Mutating a minibinder against a Mycobacteriales monooxygenase

The target is an antibiotic biosynthesis monooxygenase from Mycobacteriales.

Target sequence: MHTAFIRVRVRPEHAERAARAMLGLVEPTLAEPGCITYEFYRDLDDPGLFHCFEHWDTRQSLDDHGSTVHVRAFLDEFGPVIEQWDSHHTVGLS

Starting binder: MLEEFVDSMKKFTFDDGEAALNFYRNLLEAWKESPLLKEILKESGMSIDELAEYIYERVFLAAQ

Computed backbone of the complex, before any changes:
Amino acid sequence: MHTAFIRVRVRPEHAERAARAMLGLVEPTLAEPGCITYEFYRDLDDPGLFHCFEHWDTRQSLDDHGSTVHVRAFLDEFGPVIEQWDSHHTVGLS
Amino acid sequence: MLEEFVDSMKKFTFDDGEAALNFYRNLLEAWKESPLLKEILKESGMSIDELAEYIYERVFLAAQ
């Protein structure tokens, strides 16, 4: 099992559109082989900051996720407005 | 143009080298039709995979 924590900051004027796009990733991602958890959270203090929590059955499933049509479409549209992207890959203690 | 683009990749940070390289590759594939990336690939003579490795060396490895 692979766990990833992602933080994504966009310019505040793009935040509402980015939030809707991130929500749109959820169902297609949950349908991917090996996806166990895929959740987005909006930061309480920074209006352009979002958090993503992901569990995948294998590292390969997580890697395959990055090349899907829905992720590439997201990066194509919103990549230019990302101010910060921070990705941490972990293994669970439990 | 190349070096400014490469420098702009510093906003993407990772704690895992394979994750970083995979991300750079997927981002470049997502942007491969953009005029900016087409010009960078043409001027540098690199493929997308070569540019992803170039970014990996200059950004991820340099930050270690």

Every structure and outcome here comes from computation rather than measurement.

1. Problem: Could mutating binder serine 44 to threonine cost the binder some of its grip? Solution: No, the predicted grip stays about as before, and the starting binder remains the incumbent. Neither side chain makes steady contact with the target from this spot in the third helix, so the added methyl group probably has nothing to act on.

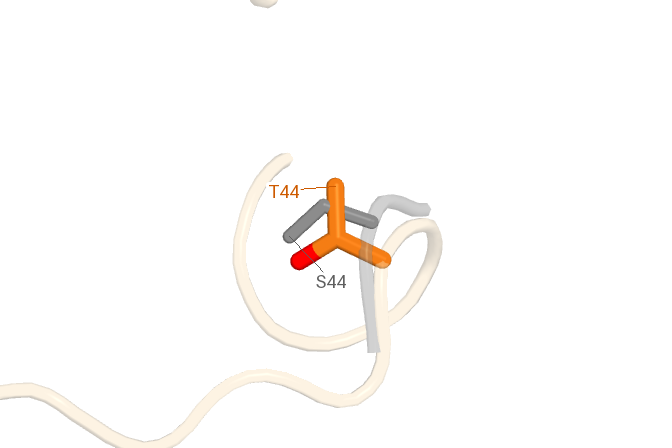
Binder serine 44 to threonine, with the old side chain gray and the new one orange; target residues, blue in other close-ups, are too distant to appear. In every panel, a dashed line is a polar contact in that particular model; the text follows the consensus of the predictions, so the two can differ.

2. Problem: How would you describe the impact of binder asparagine 26 to histidine? Solution: Negative, by prediction, so the incumbent stays. From the second helix, Asn26 hydrogen-bonds to target Arg72 and the backbone of target Gly66. Histidine still rests against target Gly66 and Ser67 but trades those bonds for a bond to the target's Asp63 backbone. Binder Asn22 also gains a bond to Asp63, while binder Phe12 and Ala30 lose some packing, suggesting that the larger ring disturbs the fit.

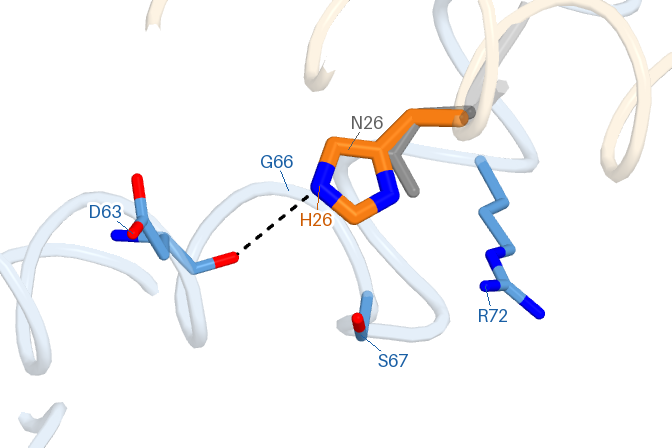
Binder asparagine 26 to histidine, with target Asp63, Gly66, Ser67 and Arg72.

3. Problem: Which direction does affinity move with binder glutamate 18 to aspartate? Solution: Hardly anywhere; predicted affinity stays put, as does the incumbent. Both acids only graze target Arg59 from the second helix, which may be why shortening the side chain matters little. Binder Ala30 loses contact with target Asp76 at no evident cost.

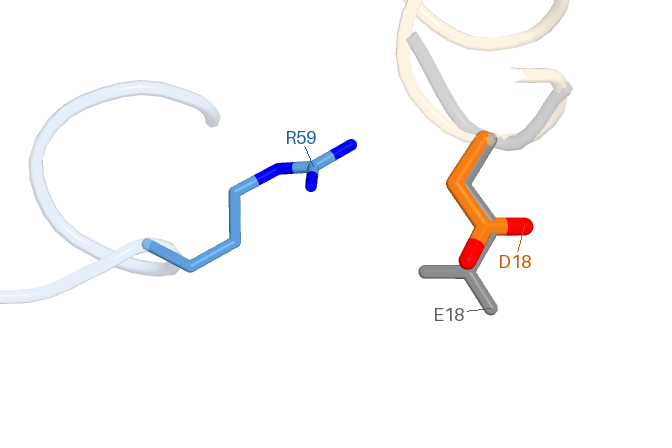
Binder glutamate 18 to aspartate, with target Arg59.

4. Problem: Would binder aspartate 15 to leucine, with asparagine 22 to leucine, be a step backward? Solution: Yes, predicted binding worsens, and both are dropped. In the loop after the binder's strand, Asp15 hydrogen-bonds to target His88 and the backbones of Ser87 and His89; leucine merely leans on His88. In the second helix, Leu22 settles against target Asp63, while binder Asn26 loses its bond to target Arg72. The lost hydrogen bonds are a plausible cause, though neither mutation is tested alone.

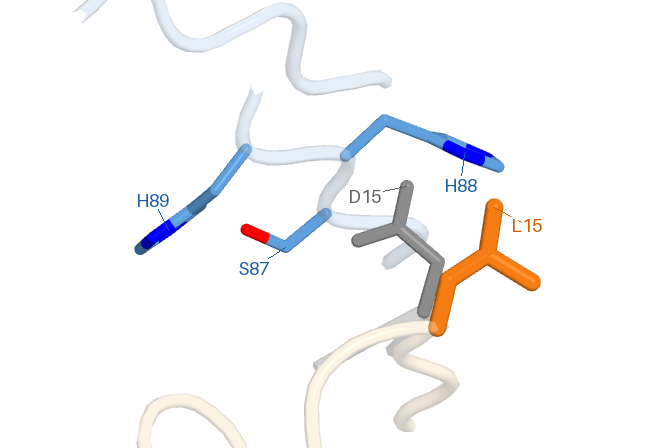
Binder aspartate 15 to leucine, with target Ser87, His88 and His89.

5. Problem: Does binder aspartate 7 to glutamate, with lysine 11 to arginine, weaken the interaction? Solution: No, the modelled interaction tightens, and this design becomes the incumbent. Both positions lie in the first helix, where residue 7 has no lasting target contact either way. Arg11 gives up lysine's packing against target Ile82 and Glu83, keeps the bonds to the Ile82 and Trp85 backbones, and also reaches the backbone of target Gly79. Arginine's branched tip can bridge backbone carbonyls, which may explain the gain, although Glu7 could contribute.

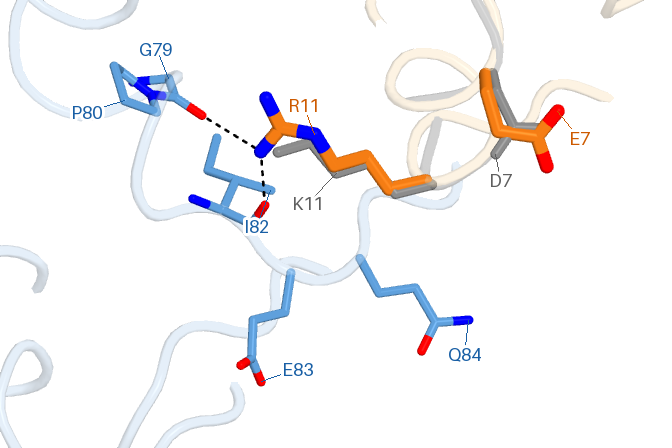
Binder lysine 11 to arginine and aspartate 7 to glutamate, with target Gly79, Ile82 and Glu83.

6. Problem: Could binder aspartate 15 to serine, with phenylalanine 23 to isoleucine, cost some grip? Solution: Yes, the predicted grip loosens, and the incumbent holds. Ser15 preserves the loop's contacts. In the second helix, however, Phe23 lies against target Leu75 and Trp85, and the smaller isoleucine steadily touches neither. Binder Ala30 picks up contact with Leu75, and binder Asn22 loses a bond to the target's Asp63 backbone. The missing aromatic packing is a likely cause, but serine cannot be cleared.

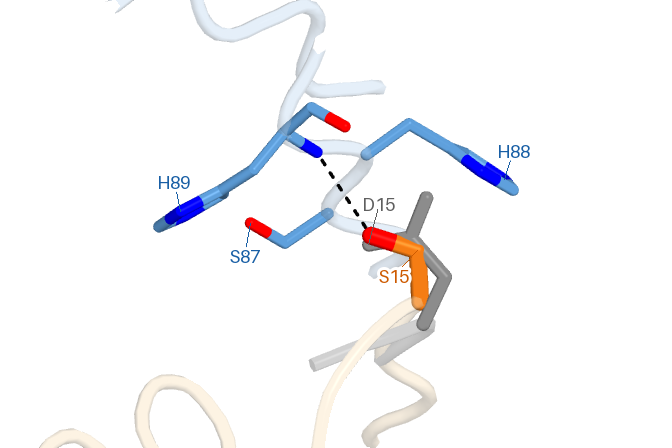
Binder aspartate 15 to serine, with target Ser87, His88 and His89.

7. Problem: What is the impact of binder arginine 11 to phenylalanine, with threonine 13 to tyrosine? Solution: Strongly negative, by prediction, so neither is kept. In the incumbent, Thr13 pairs the binder's strand with target Trp85 and Ser87, backbone to backbone, and hydrogen-bonds to target Asp86. The new design cannot be placed reliably on the target, so its contacts are unknown. Phenylalanine lacks arginine's side-chain hydrogen-bond donors, and tyrosine might crowd the paired strands.

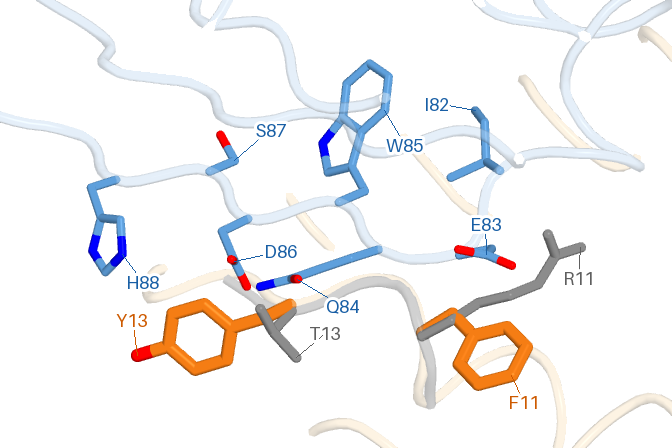
Binder arginine 11 to phenylalanine and threonine 13 to tyrosine, with target Ile82 through His88.

8. Problem: Which way does affinity move with binder arginine 11 to valine and asparagine 22 to lysine? Solution: Sharply downward in the prediction, leaving the incumbent in place. Val11 keeps the backbone pairing with target Trp85 and touches Glu83, but loses the bonds to target Gly79 and Ile82. Lys22 forms a salt bridge with target Asp63 in place of a bond to its backbone, and brings positive charge near target Arg59. Lost bonds, repulsion or both could be responsible.

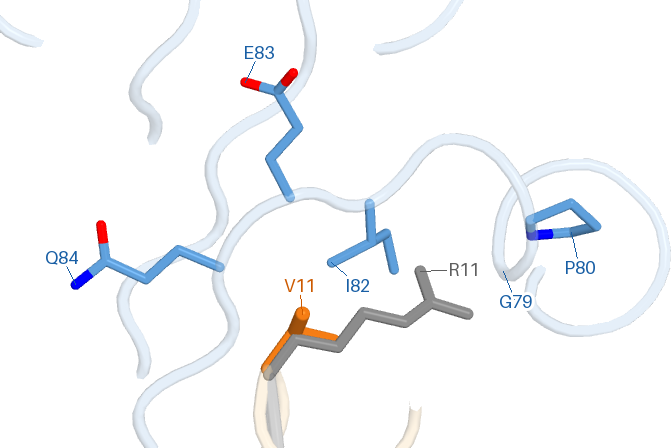
Binder arginine 11 to valine, with target Gly79, Ile82 and Glu83.

9. Problem: Would binder arginine 11 to glutamine, with aspartate 16 to glutamate, be a step backward? Solution: Yes, computed binding worsens greatly, and both are discarded. The incumbent's loop residue Asp16 forms a salt bridge with target Arg59 and rests on target His89. Glutamate keeps the charge but adds length, while glutamine is shorter than arginine and neutral. Either might spoil the geometry, but no dependable bound structure emerges to show how.

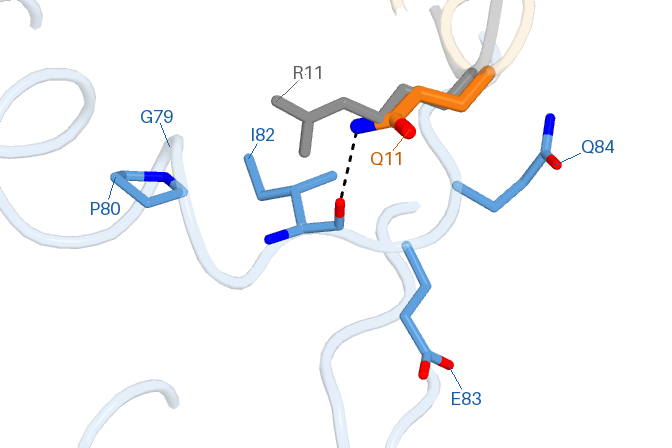
Binder arginine 11 to glutamine, with target Gly79, Ile82 and Glu83.

10. Problem: Does binder glutamate 18 to arginine, with glutamate 33 to asparagine, weaken the interaction? Solution: No, it is predicted to tighten, and both mutations join the incumbent. Glu18, by now salt-bridged to target Arg59, gives way to an arginine that bridges to target Asp63 and lies against Arg59 despite their like charges. Binder Ala30 also gains contact with target Leu75. The new pairing may outweigh the repulsion, since flat arginine tips can stack. Binder loop residue 33 has no steady target contact before or after, though an indirect effect remains possible.

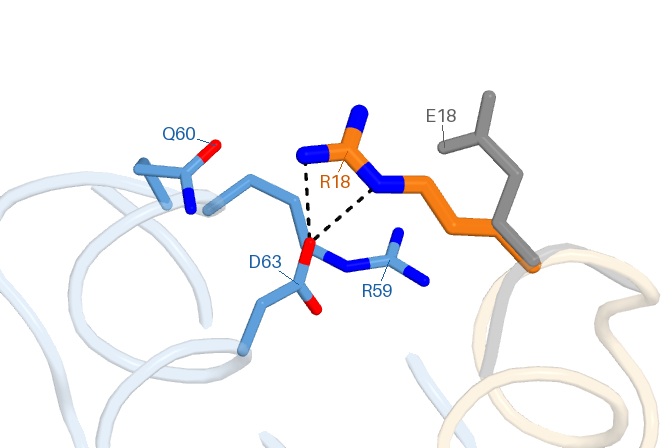
Binder glutamate 18 to arginine, with target Arg59, Gln60 and Asp63.

11. Problem: Could binder alanine 19 to glutamine, with asparagine 26 to histidine, cost some grip? Solution: Yes, the modelled grip loosens severely, and the incumbent stands. Ala19, in the second helix, nestles against target His89, where glutamine may not fit. That is conjecture, because this design's placement is uncertain. His26 already fares worse alone in design 2, so Gln19 cannot take all the blame.

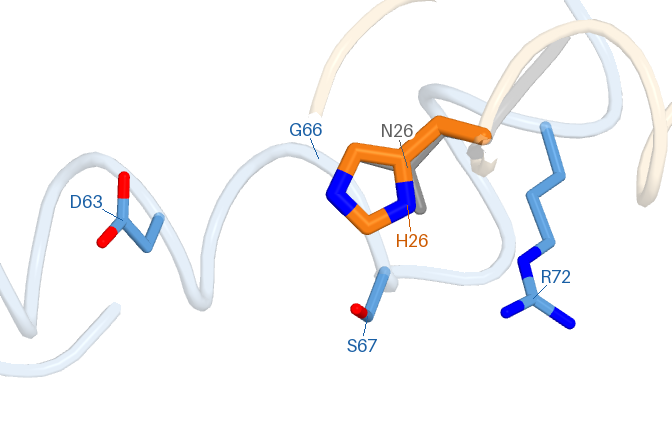
Binder asparagine 26 to histidine, with target Asp63, Gly66, Ser67 and Arg72.

12. Problem: How would you describe the impact of binder arginine 11 to isoleucine, with phenylalanine 12 to arginine? Solution: Very negative, as computed; neither carries forward. The incumbent's Phe12 extends from the strand onto target Ile82 and Trp85. With no trustworthy model of the new complex, one can only infer that a charge suits this hydrophobic patch poorly, and that isoleucine cannot replace the side-chain bonds of Arg11.

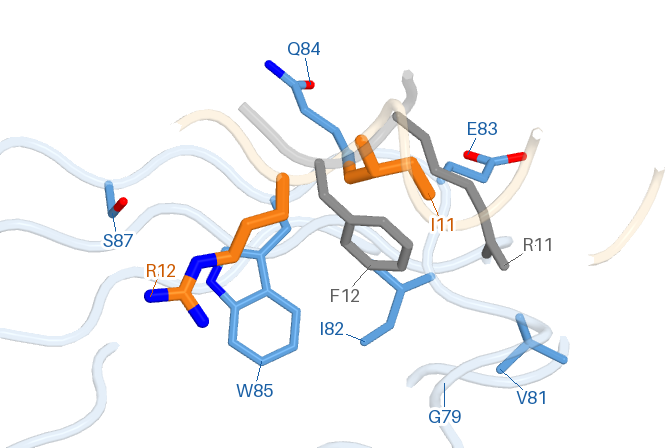
Binder arginine 11 to isoleucine and phenylalanine 12 to arginine, with target Gly79, Ile82 and Trp85.

13. Problem: Which direction does affinity move with binder aspartate 15 to asparagine? Solution: Upward, by prediction, making this the incumbent. Like aspartate, Asn15 bonds to the backbones of target Ser87 and His89 and rests against His88, so the contacts do not explain the gain. Shedding the charge while keeping the shape and polarity may help.

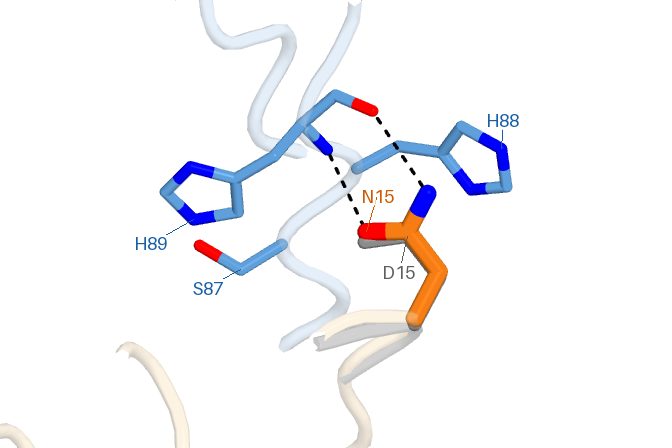
Binder aspartate 15 to asparagine, with target Ser87, His88 and His89.

14. Problem: Would binder asparagine 15 to serine, with arginine 18 to tyrosine, be a step backward? Solution: Yes, a long one for predicted binding, and the incumbent remains. Ser15 keeps asparagine's contacts, although neighboring Asp16 slips off target His89. Tyr18 lies against target Arg59 and Asp63 but offers Asp63 a hydrogen bond instead of a salt bridge. Losing that charge pairing may account for part of the decline.

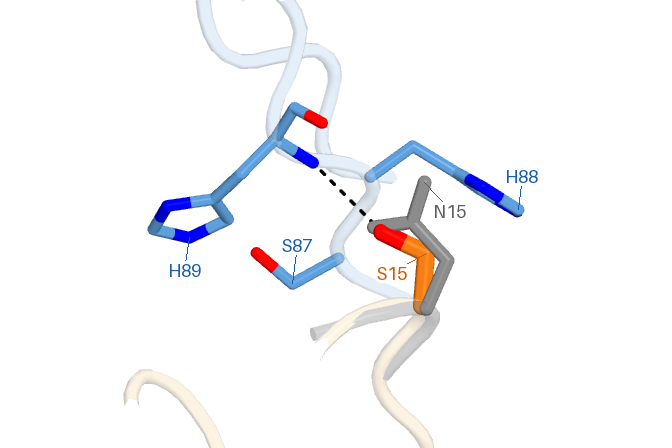
Binder asparagine 15 to serine, with target Ser87, His88 and His89.

15. Problem: Does binder asparagine 15 to serine, with arginine 18 to glutamine, weaken the interaction? Solution: Yes, the computed interaction weakens, so both are set aside. Gln18 touches target Arg59 and hydrogen-bonds to Asp63 without a salt bridge, and binder Asp16 again leaves target His89. Only residue 18 differs from design 14, so the milder loss suggests that flexible glutamine fits here better than bulky tyrosine.

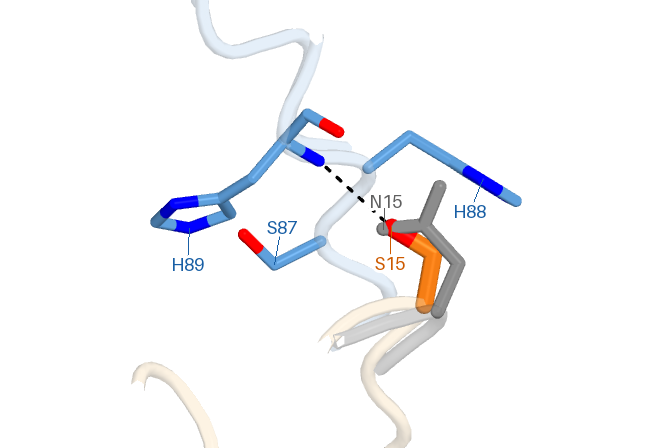
Binder asparagine 15 to serine, beside target Ser87, His88 and His89.

16. Problem: Could binder phenylalanine 12 to methionine, with asparagine 15 to serine, cost some grip? Solution: Yes, much of the predicted grip goes, and the incumbent is retained. Met12 still touches target Trp85 but no longer Ile82. Binder Arg11 loses its bond to target Gly79, and binder Thr13 loses a bond to the Trp85 backbone, hinting that the phenyl ring helps seat its neighbors. Ser15 keeps its contacts but, never tested alone, may share responsibility.

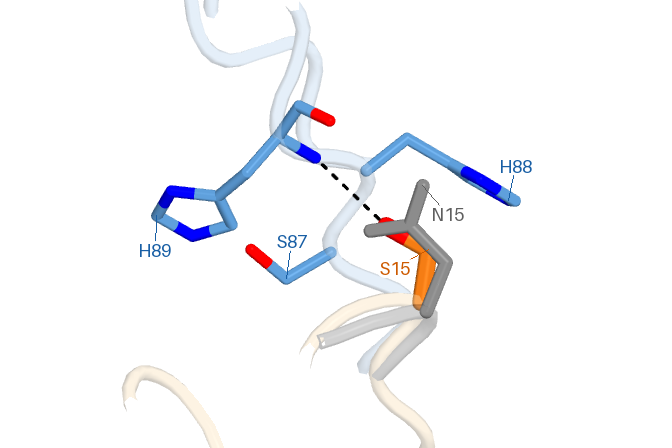
Binder asparagine 15 to serine, near target Ser87, His88 and His89.

The best overall is design 13, predicted to bind far better than the start, with a confidently modelled interface. It carries aspartate 7 to glutamate, lysine 11 to arginine, aspartate 15 to asparagine, glutamate 18 to arginine and glutamate 33 to asparagine.

Final binder: MLEEFVESMKRFTFNDGRAALNFYRNLLEAWKNSPLLKEILKESGMSIDELAEYIYERVFLAAQ

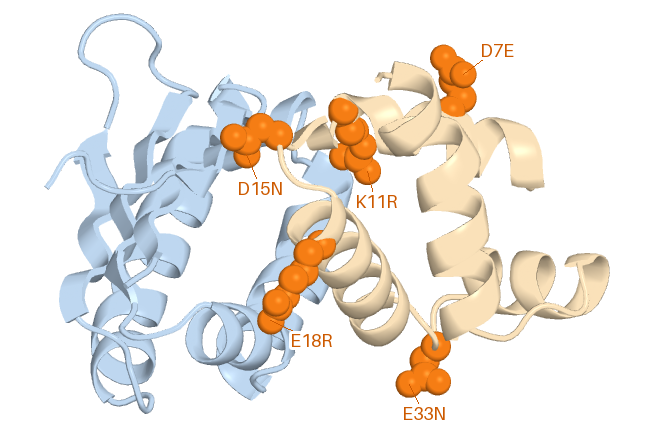
The final complex, with the target pale blue, the binder pale orange and side chains that differ from the start as orange spheres.

The predictions favor a binder whose residues 11 to 15 run along the target's strand, pairing backbones with target Trp85 and Ser87. Within that stretch they favor Arg11, reaching the target's Gly79 and Ile82 backbones, the small polar Thr13, and a neutral amide at 15. Aromatic binder residues Phe12, Phe14 and Phe23 together cover target Leu75, Ile82 and Trp85, while binder Leu27, Ala30 and Trp31 extend the packing along the target's helix.

On the polar side, the favored binder offers acidic Asp16 to target Arg59, basic Arg18 to target Asp63, small Ala19 to target His89, and the amide of Asn26 to target Gly66 and Arg72. The predictions disfavor histidine at binder position 26. They also disfavor replacing Arg11 or Arg18, removing the ring at 12 or 23, enlarging 13, 16 or 19, and placing leucine or serine at 15 or leucine or lysine at 22, though these warnings all rest on paired mutations.